# Side-chain swaps in a nanobody against a putative sorbitol PTS EIIA

The nanobody covers a patch of helices and loops on a putative sorbitol PTS EIIA protein from Staphylococcaceae. Leucine, proline and phenylalanine make this surface largely nonpolar, with polar and acidic residues among them.

Target sequence: MYKTIIKEFGSMASAFKEDNLFVLFGTSAPEELKDISYIHEVQESNTNFNLNKVSKLIVNDKEFEVEKVGSEAHGNLIELGHISVYLNNNDILPGAISIKGSELPDLDKGDILIFE

Starting nanobody (VHH): QVQLVESGGGLVQAGGSLRLSCAASGLTSSKNTMAWFRRAPGKEREFVAAITSSDGSTYYADSVKGRFTISRDHAKNTVSLQMNSLRPEDTAVYYCAASPVDPTELIDFLDIYPYWGQGTRVTVSA

Modelled complex:
């Protein structure tokens, strides 16, 4: 289980919803990359957390099935706080996951995300 | 909708030269970075070169420095990769990629580039 909270986000972060994608990045993100990202801070994470074994993403009590995990996604999440989240996509980047659903959630400051 | 279309791939002998082009449409941000990545058979995608829109700064992978030159035509919204002194190890599918920001860090990080072309194949024969 990996639990995190949205602290801030860039002016372009929500625009990627039109591309069926949103981007999370840790608080150490370079300033230019904050413009396209939802910046989050980890609240709780199990010492044995492994994104490759995650089956769902929970956003404020709404659950999404995780269909696919990119080969670099776990390492990027742990080291940089980075993860790209695609909706219903079988051809994702290495640092991404794909979730199943009808639409991506809207994210705002204070929202809670749980990977489990 | 952003679209990237690569062209210029082909077969070339070692020591030769080739020029790739990428035409971009739908990039509406005033700042954006365009880059080239490549995937050799059986390998992961790797960074080749990038150019920023704001000041035209260029970045190169160590393996191509001094041989490859990235350039950008502002009027046509195209990016080019001039590849000189080609080696068989340069054989790969070359991908154009774009990001709606101009970062100075993590420029070689695939996931900062949400937009990708379909790729153009380059084969360098011995």
């Amino acid at each position: 289980m990996y639990k995190t909270i949205i602290k801030e986000f860039g002016s372009m972060a929500s625009a990627f919803k039109e591309d069926n994608l949103f981007v999370l990045f840790g608080t150490s993100a370079p300033e230019e990359l904050k413009d396209i990202s939802y910046i989050h801070e980890v609240q709780e994470s199990n010492t044995n957390f492994n994104l490759n074994k995650v089956s769902k993403l929970i956003v404020n009590d709404k659950e999404f099935e995780v269909e696919k995990v990119g080969s670099e996604a776990h390492g990027n999440l742990i080291e940089l706080g980075h993860i790209s989240v695609y909706l219903n996509n079988n051809d994702i980047l290495p640092g991404a996951i794909s979730i199943k659903g009808s639409e991506l959630p809207d994210l705002d400051k204070g929202d809670i995300l749980i990977f489990e | 909708q952003v679209q990237l279309v690569e062209s210029g791939g082909g077969l070339v002998q070692a020591g030769g030269s080739l020029r790739l082009s990428c035409a971009a449409s739908g990039l509406t941000s005033s700042k954006n970075t365009m880059a080239w990545f490549r995937r050799a058979p059986g390998k992961e995608r790797e960074f080749v070169a990038a150019i920023t829109s704001s000041d035209g700064s260029t970045y190169y992978a160590d393996s191509v420095k001094g041989r490859f030159t990235i350039s950008r035509d502002h009027a046509k919204n195209t990016v080019s990769l001039q590849m000189n002194s080609l080696r068989p190890e340069d054989t790969a599918v070359y991908y154009c990629a774009a990001s709606p920001v101009d970062p100075t860090e993590l420029i070689d990080f695939l996931d900062i580039y949400p937009y990708w072309g379909q790729g153009t194949r380059v084969t360098v024969s011995a």

All structures and binding outcomes here are computed, and none has been checked by experiment. Numbering is sequential along each chain and follows no antibody scheme.

The starting design engages the target mainly through its CDR3 loop, which reaches target F16 and D19, P30 and L33, N76, L80 and H82, and the loop from L93 to G95. Framework residue W116 also rests on target L93. Each round makes a swap in the current lead and is judged against that lead.

## Round 1: L106I

Binder L106, which lies against target P30 and L33, becomes its isomer isoleucine. Computed binding goes down sharply, and the starting design remains the lead. The variant has no reliably predicted placement, so its contacts cannot be read. Branching next to the backbone may fit this site poorly.

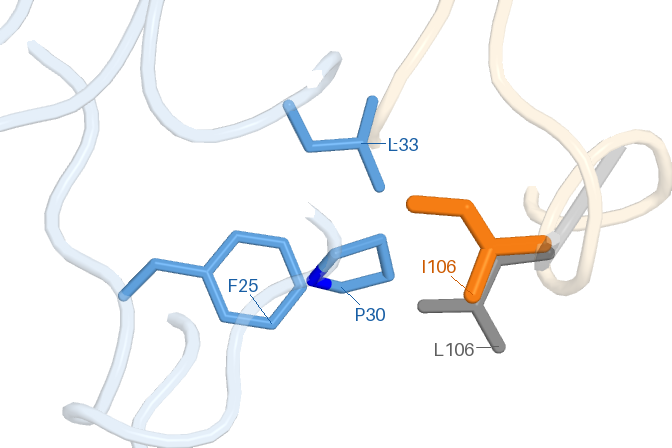
L106I is overlaid on the earlier design's pose, with the old side chain gray, the new one orange, and target F25, P30 and L33 blue. These views use one predicted model apiece and draw its polar contacts as dashes; the text counts only contacts that most of the models share.

## Round 2: P103R

Arginine replaces binder P103, a contact for target L33. The variant ranks far worse and is dropped. The prediction settles on no dependable binding mode. Proline plausibly both stiffens CDR3 and offers L33 a nonpolar partner, roles that a flexible, charged residue would fill badly.

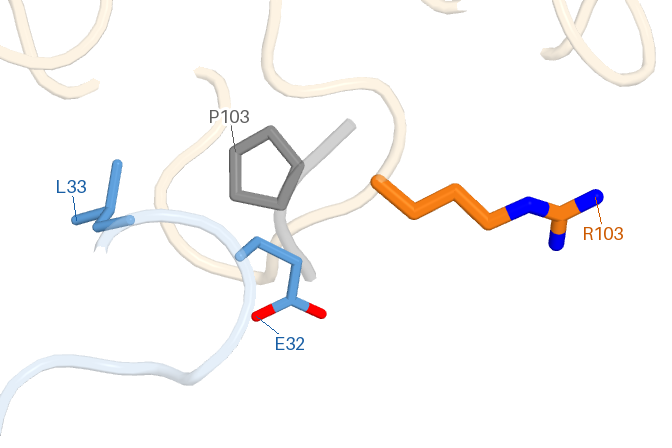
P103R is shown with target E32 and L33.

## Round 3: L106Y

Binder L106, on target P30 and L33, now becomes tyrosine. This swap is expected to enhance affinity, and the variant becomes the current lead.

Y106 keeps the leucine's partners and also reaches target F25 and L80, suggesting that the flat ring fills nonpolar space that leucine leaves open. The binder's framework gains contacts too: R39 and R45 form salt bridges with target D91, and E44 hydrogen-bonds to target S71. Part of the benefit may therefore come from how the whole nanobody sits.

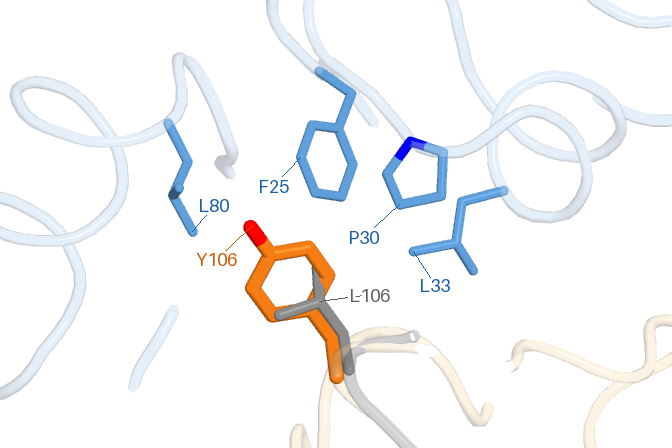
L106Y appears among target F25, P30, L33 and L80.

## Round 4: L110P

Proline takes the place of binder L110, which in the current lead touches target L93 and P94. The design ranks better, so L110P is carried forward with L106Y.

P110 retains only P94, and neighbouring binder F109 loses target H82, so the contacts do not explain the gain. One possibility is that proline, by restricting the backbone, favors the bound shape of CDR3.

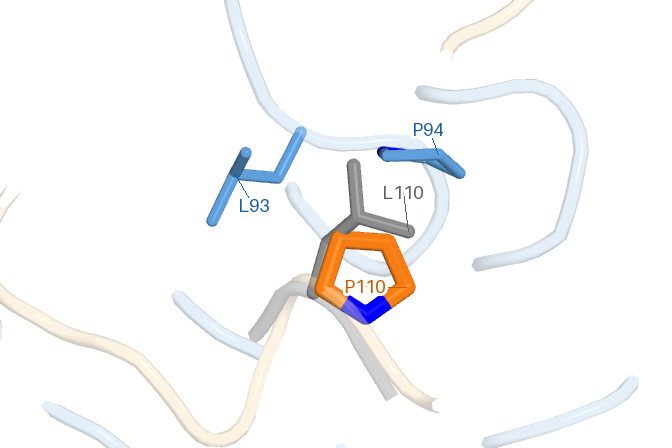
L110P is drawn beside target L93 and P94.

## Round 5: E105D

Binder E105, resting on target P30, is shortened to aspartate with its charge intact. Computed binding goes down, and the lead keeps glutamate. D105 still meets P30, leaving no obvious cause. The extra methylene of glutamate may cover the proline ring better or place the charge more comfortably.

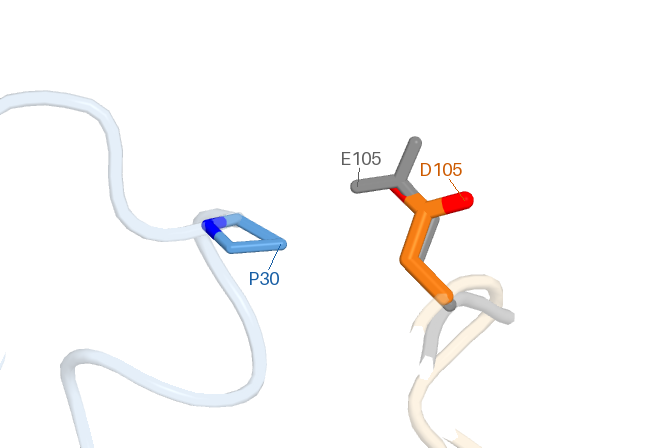
E105D is shown next to target P30.

## Round 6: T104A

Binder T104 only grazes target E32 and is trimmed to alanine. The ranking is essentially unchanged, and the swap is not adopted.

A104 makes marginal contact with target P30 and E32. Elsewhere, binder F109 picks up target N76 and H82, while binder P103 and E105 lose target L33 and P30, respectively. These shifts may offset each other, and the threonine itself seems to contribute little.

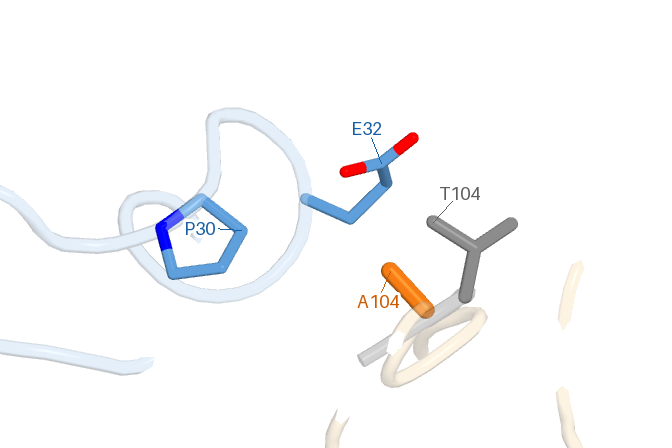
T104A is pictured with target P30 and E32.

## Round 7: F109M

Methionine is swapped in for binder F109, whose ring at this stage contacts only target L80. Computed binding goes up, making L106Y/F109M/L110P the current lead. M109 lies against both L80 and target H82. A slender, flexible side chain probably adapts to this spot more easily than a rigid ring.

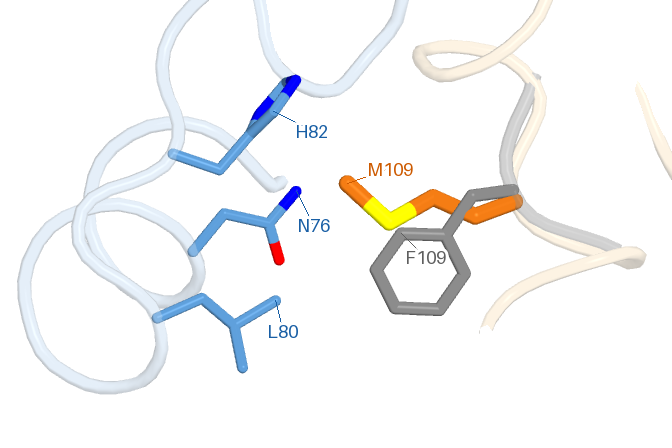
F109M is shown with target N76, L80 and H82.

## Round 8: Y115R

Binder Y115 hydrogen-bonds to target D19 in the starting design but leans on target F16 in the current lead. With arginine here, the design ranks worse, so tyrosine stays.

R115 maintains contact with F16 and adds a salt bridge to D19. An exposed ion pair often yields little because both charges must shed water, and this one may not repay the loss of an aromatic partner for F16.

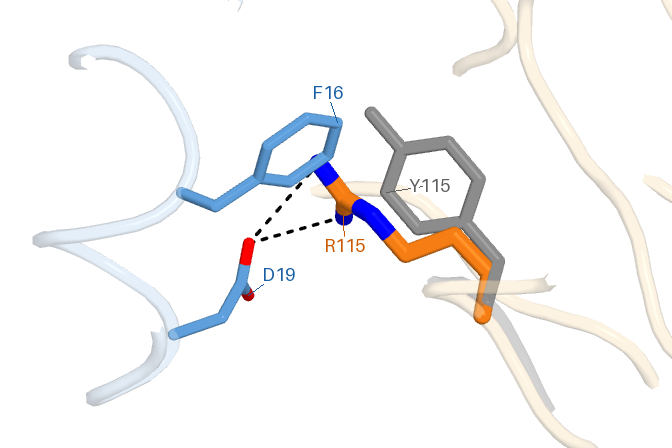
Y115R appears with target F16 and D19.

## Round 9: D111Y

Binder D111 nestles against target H82, L93, P94 and G95 and hydrogen-bonds to the G95 backbone. Changing it to tyrosine is expected to reduce affinity greatly, and the lead is retained.

No trustworthy arrangement of the complex emerges. A small carboxylate is well suited to accepting a backbone hydrogen bond, and the bulky ring likely both forfeits that bond and crowds the site.

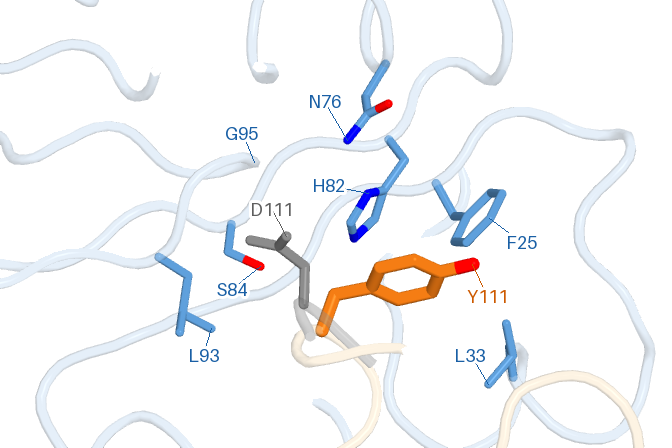
D111Y is drawn with target F25, L33, N76, H82, S84, L93 and G95.

## Round 10: Y106W

Binder Y106, in contact with target F25, P30, L33 and L80, is enlarged to tryptophan. The result ranks far worse and is set aside.

W106 holds on to P30, L33 and L80 but loses F25. Since leucine, isoleucine and tryptophan all trail tyrosine, the site appears to select for shape more than for bulk or hydrophobicity. The wider indole may be unable to sit where tyrosine does.

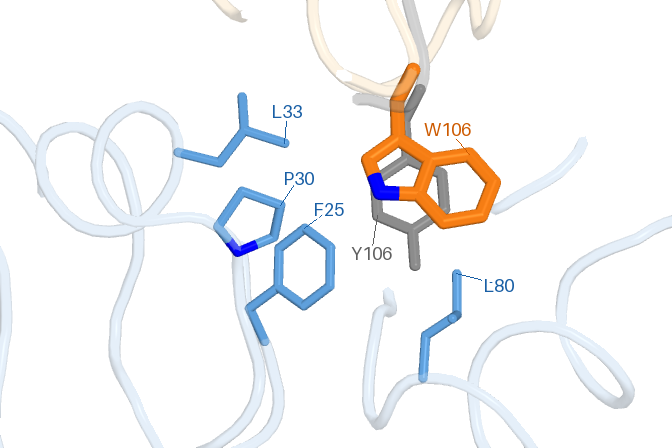
Y106W is shown among target F25, P30, L33 and L80.

## Round 11: P100W

Tryptophan replaces binder P100, which sits against the target's helical residues M12, F16 and I36. Computed binding drops steeply, and proline is kept. W100 touches M12 and F16 but no longer I36. The compact proline probably fits this nonpolar cluster more closely, and it may also shape the start of CDR3.

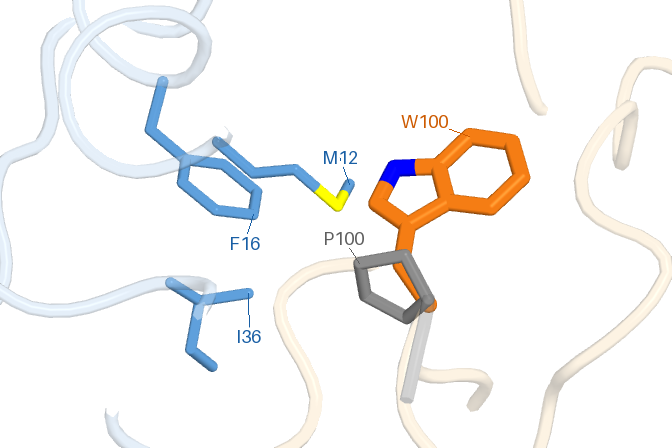
P100W is pictured beside target M12, F16 and I36.

## Round 12: S99R

Binder S99, which just brushes target I36, becomes arginine. Predicted affinity holds about level, and the current lead stands.

R99 has only a glancing contact with target L33. Binder E44 gains target P94, binder P103 gains target E32, and a backbone hydrogen bond links binder D111 to target S84, while binder V101 loses E32. Position 99 seems peripheral enough to accept a long side chain, and the added contacts bring no clear benefit.

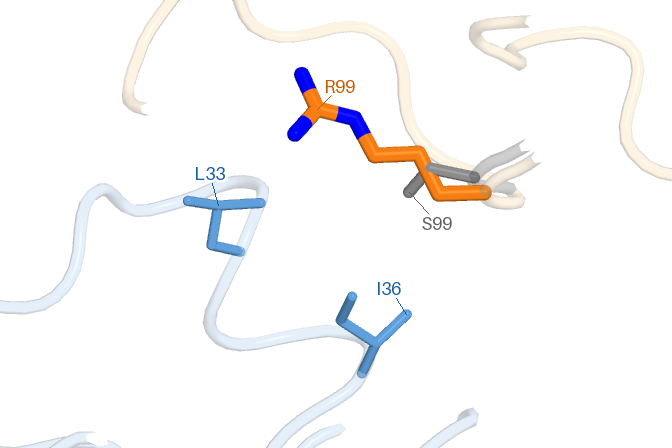
S99R is shown with target L33 and I36.

## Round 13: Y115P

Binder Y115, lying on target F16, is changed to proline. A large reduction in affinity is expected, and the swap is discarded. P115 makes no consistent contact with the target. Losing F16, which arginine still reaches, could explain the heavier penalty here, and proline may also distort the end of CDR3.

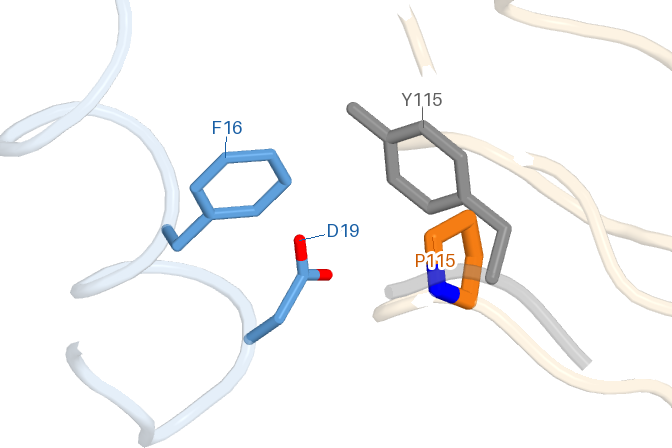
Y115P is drawn with target F16 and D19.

## Round 14: D102L

Leucine is substituted for binder D102, which has only slight contact with target E32. The variant ranks far worse, leaving the lead as it is.

L102 likewise only skims E32, but binder P100 loses target I36. The direct contacts do not account for so large an effect. Aspartate may support the loop conformation that positions P100.

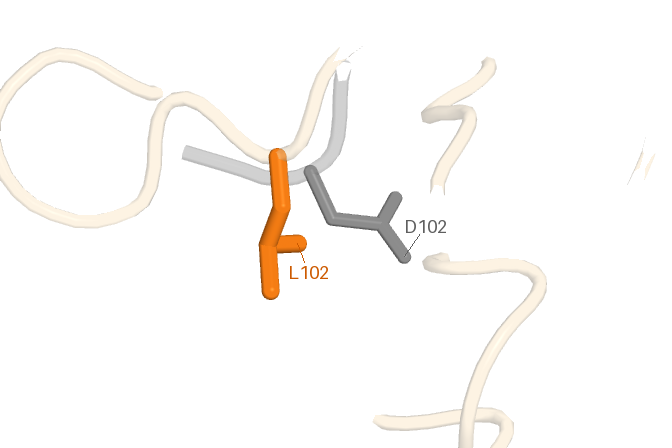
D102L is shown with no target residue near enough to draw.

## Round 15: M109H

Binder M109, against target L80 and H82, becomes histidine. Computed binding goes down by a wide margin, and methionine is retained. H109 finds no stable partner on the target, and binder D111 also loses H82. The polar ring is probably a poor match for L80, and the disturbance appears to spread along the loop.

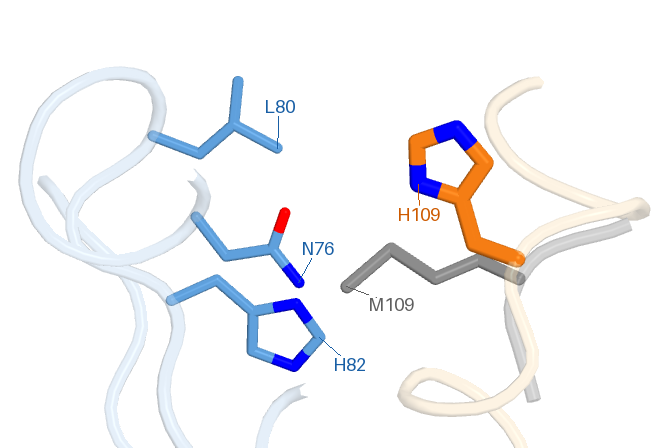
M109H appears with target N76, L80 and H82.

## Round 16: M109Y

Tyrosine replaces the same methionine, the binder's contact with target L80 and H82. This design ranks worse and is not taken forward.

Y109 touches L80 but misses H82, as phenylalanine does just before round 7. Every ring tried here trails methionine, which supports a preference for a flexible nonpolar chain. Keeping L80 may be why tyrosine costs less than histidine.

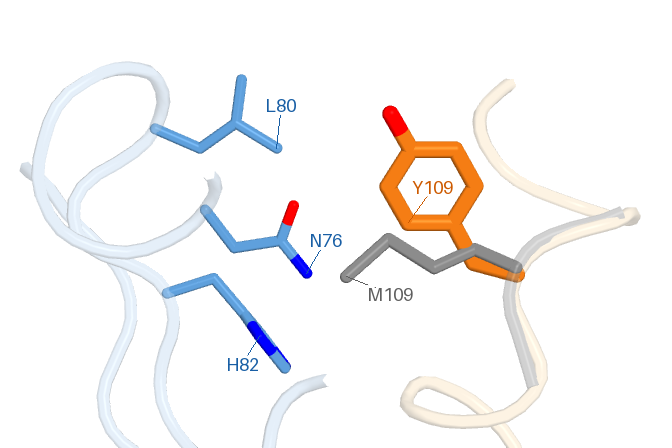
M109Y is pictured with target N76, L80 and H82.

## The final design: L106Y/F109M/L110P

The best design overall combines the swaps from rounds 3, 4 and 7. It ranks far better than the start, and its interface is predicted with confidence.

Final nanobody: QVQLVESGGGLVQAGGSLRLSCAASGLTSSKNTMAWFRRAPGKEREFVAAITSSDGSTYYADSVKGRFTISRDHAKNTVSLQMNSLRPEDTAVYYCAASPVDPTEYIDMPDIYPYWGQGTRVTVSA

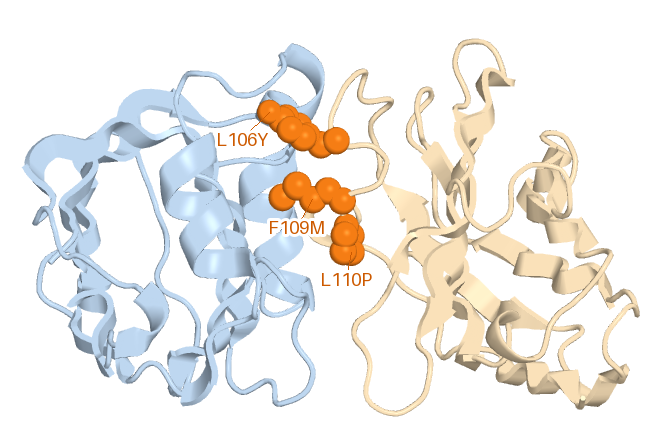
The whole final complex is shown with the target pale blue, the binder pale orange and the L106Y/F109M/L110P side chains as orange spheres.

## What this target wants from a binder

The predictions favor a CDR3 whose side chains closely match the target's nonpolar surface. They prefer tyrosine at binder position 106 for target F25, P30, L33 and L80, and flexible methionine at 109 for target L80 and H82. Compact proline at 100 suits target M12, F16 and I36, with an aromatic residue at 115 also covering F16. Aspartate at 111 supplies a hydrogen bond to the target G95 backbone. Framework R39 and R45 pair with target D91, although no swap tests their contribution.

Loop shape appears to matter as well. The predictions favor proline at binder positions 103 and 110, aspartate at 102 and glutamate at 105, despite their modest contacts. Positions 99 and 104 tolerate the swaps tried without improving.

The changes to avoid, by these predictions, are bulky rings at 100 and 111, isoleucine or tryptophan at 106, rings at 109, arginine at 103, leucine at 102, aspartate at 105, and arginine or proline at 115. On this surface, a larger side chain or an added salt bridge does not by itself raise computed binding, and fit appears to count for more.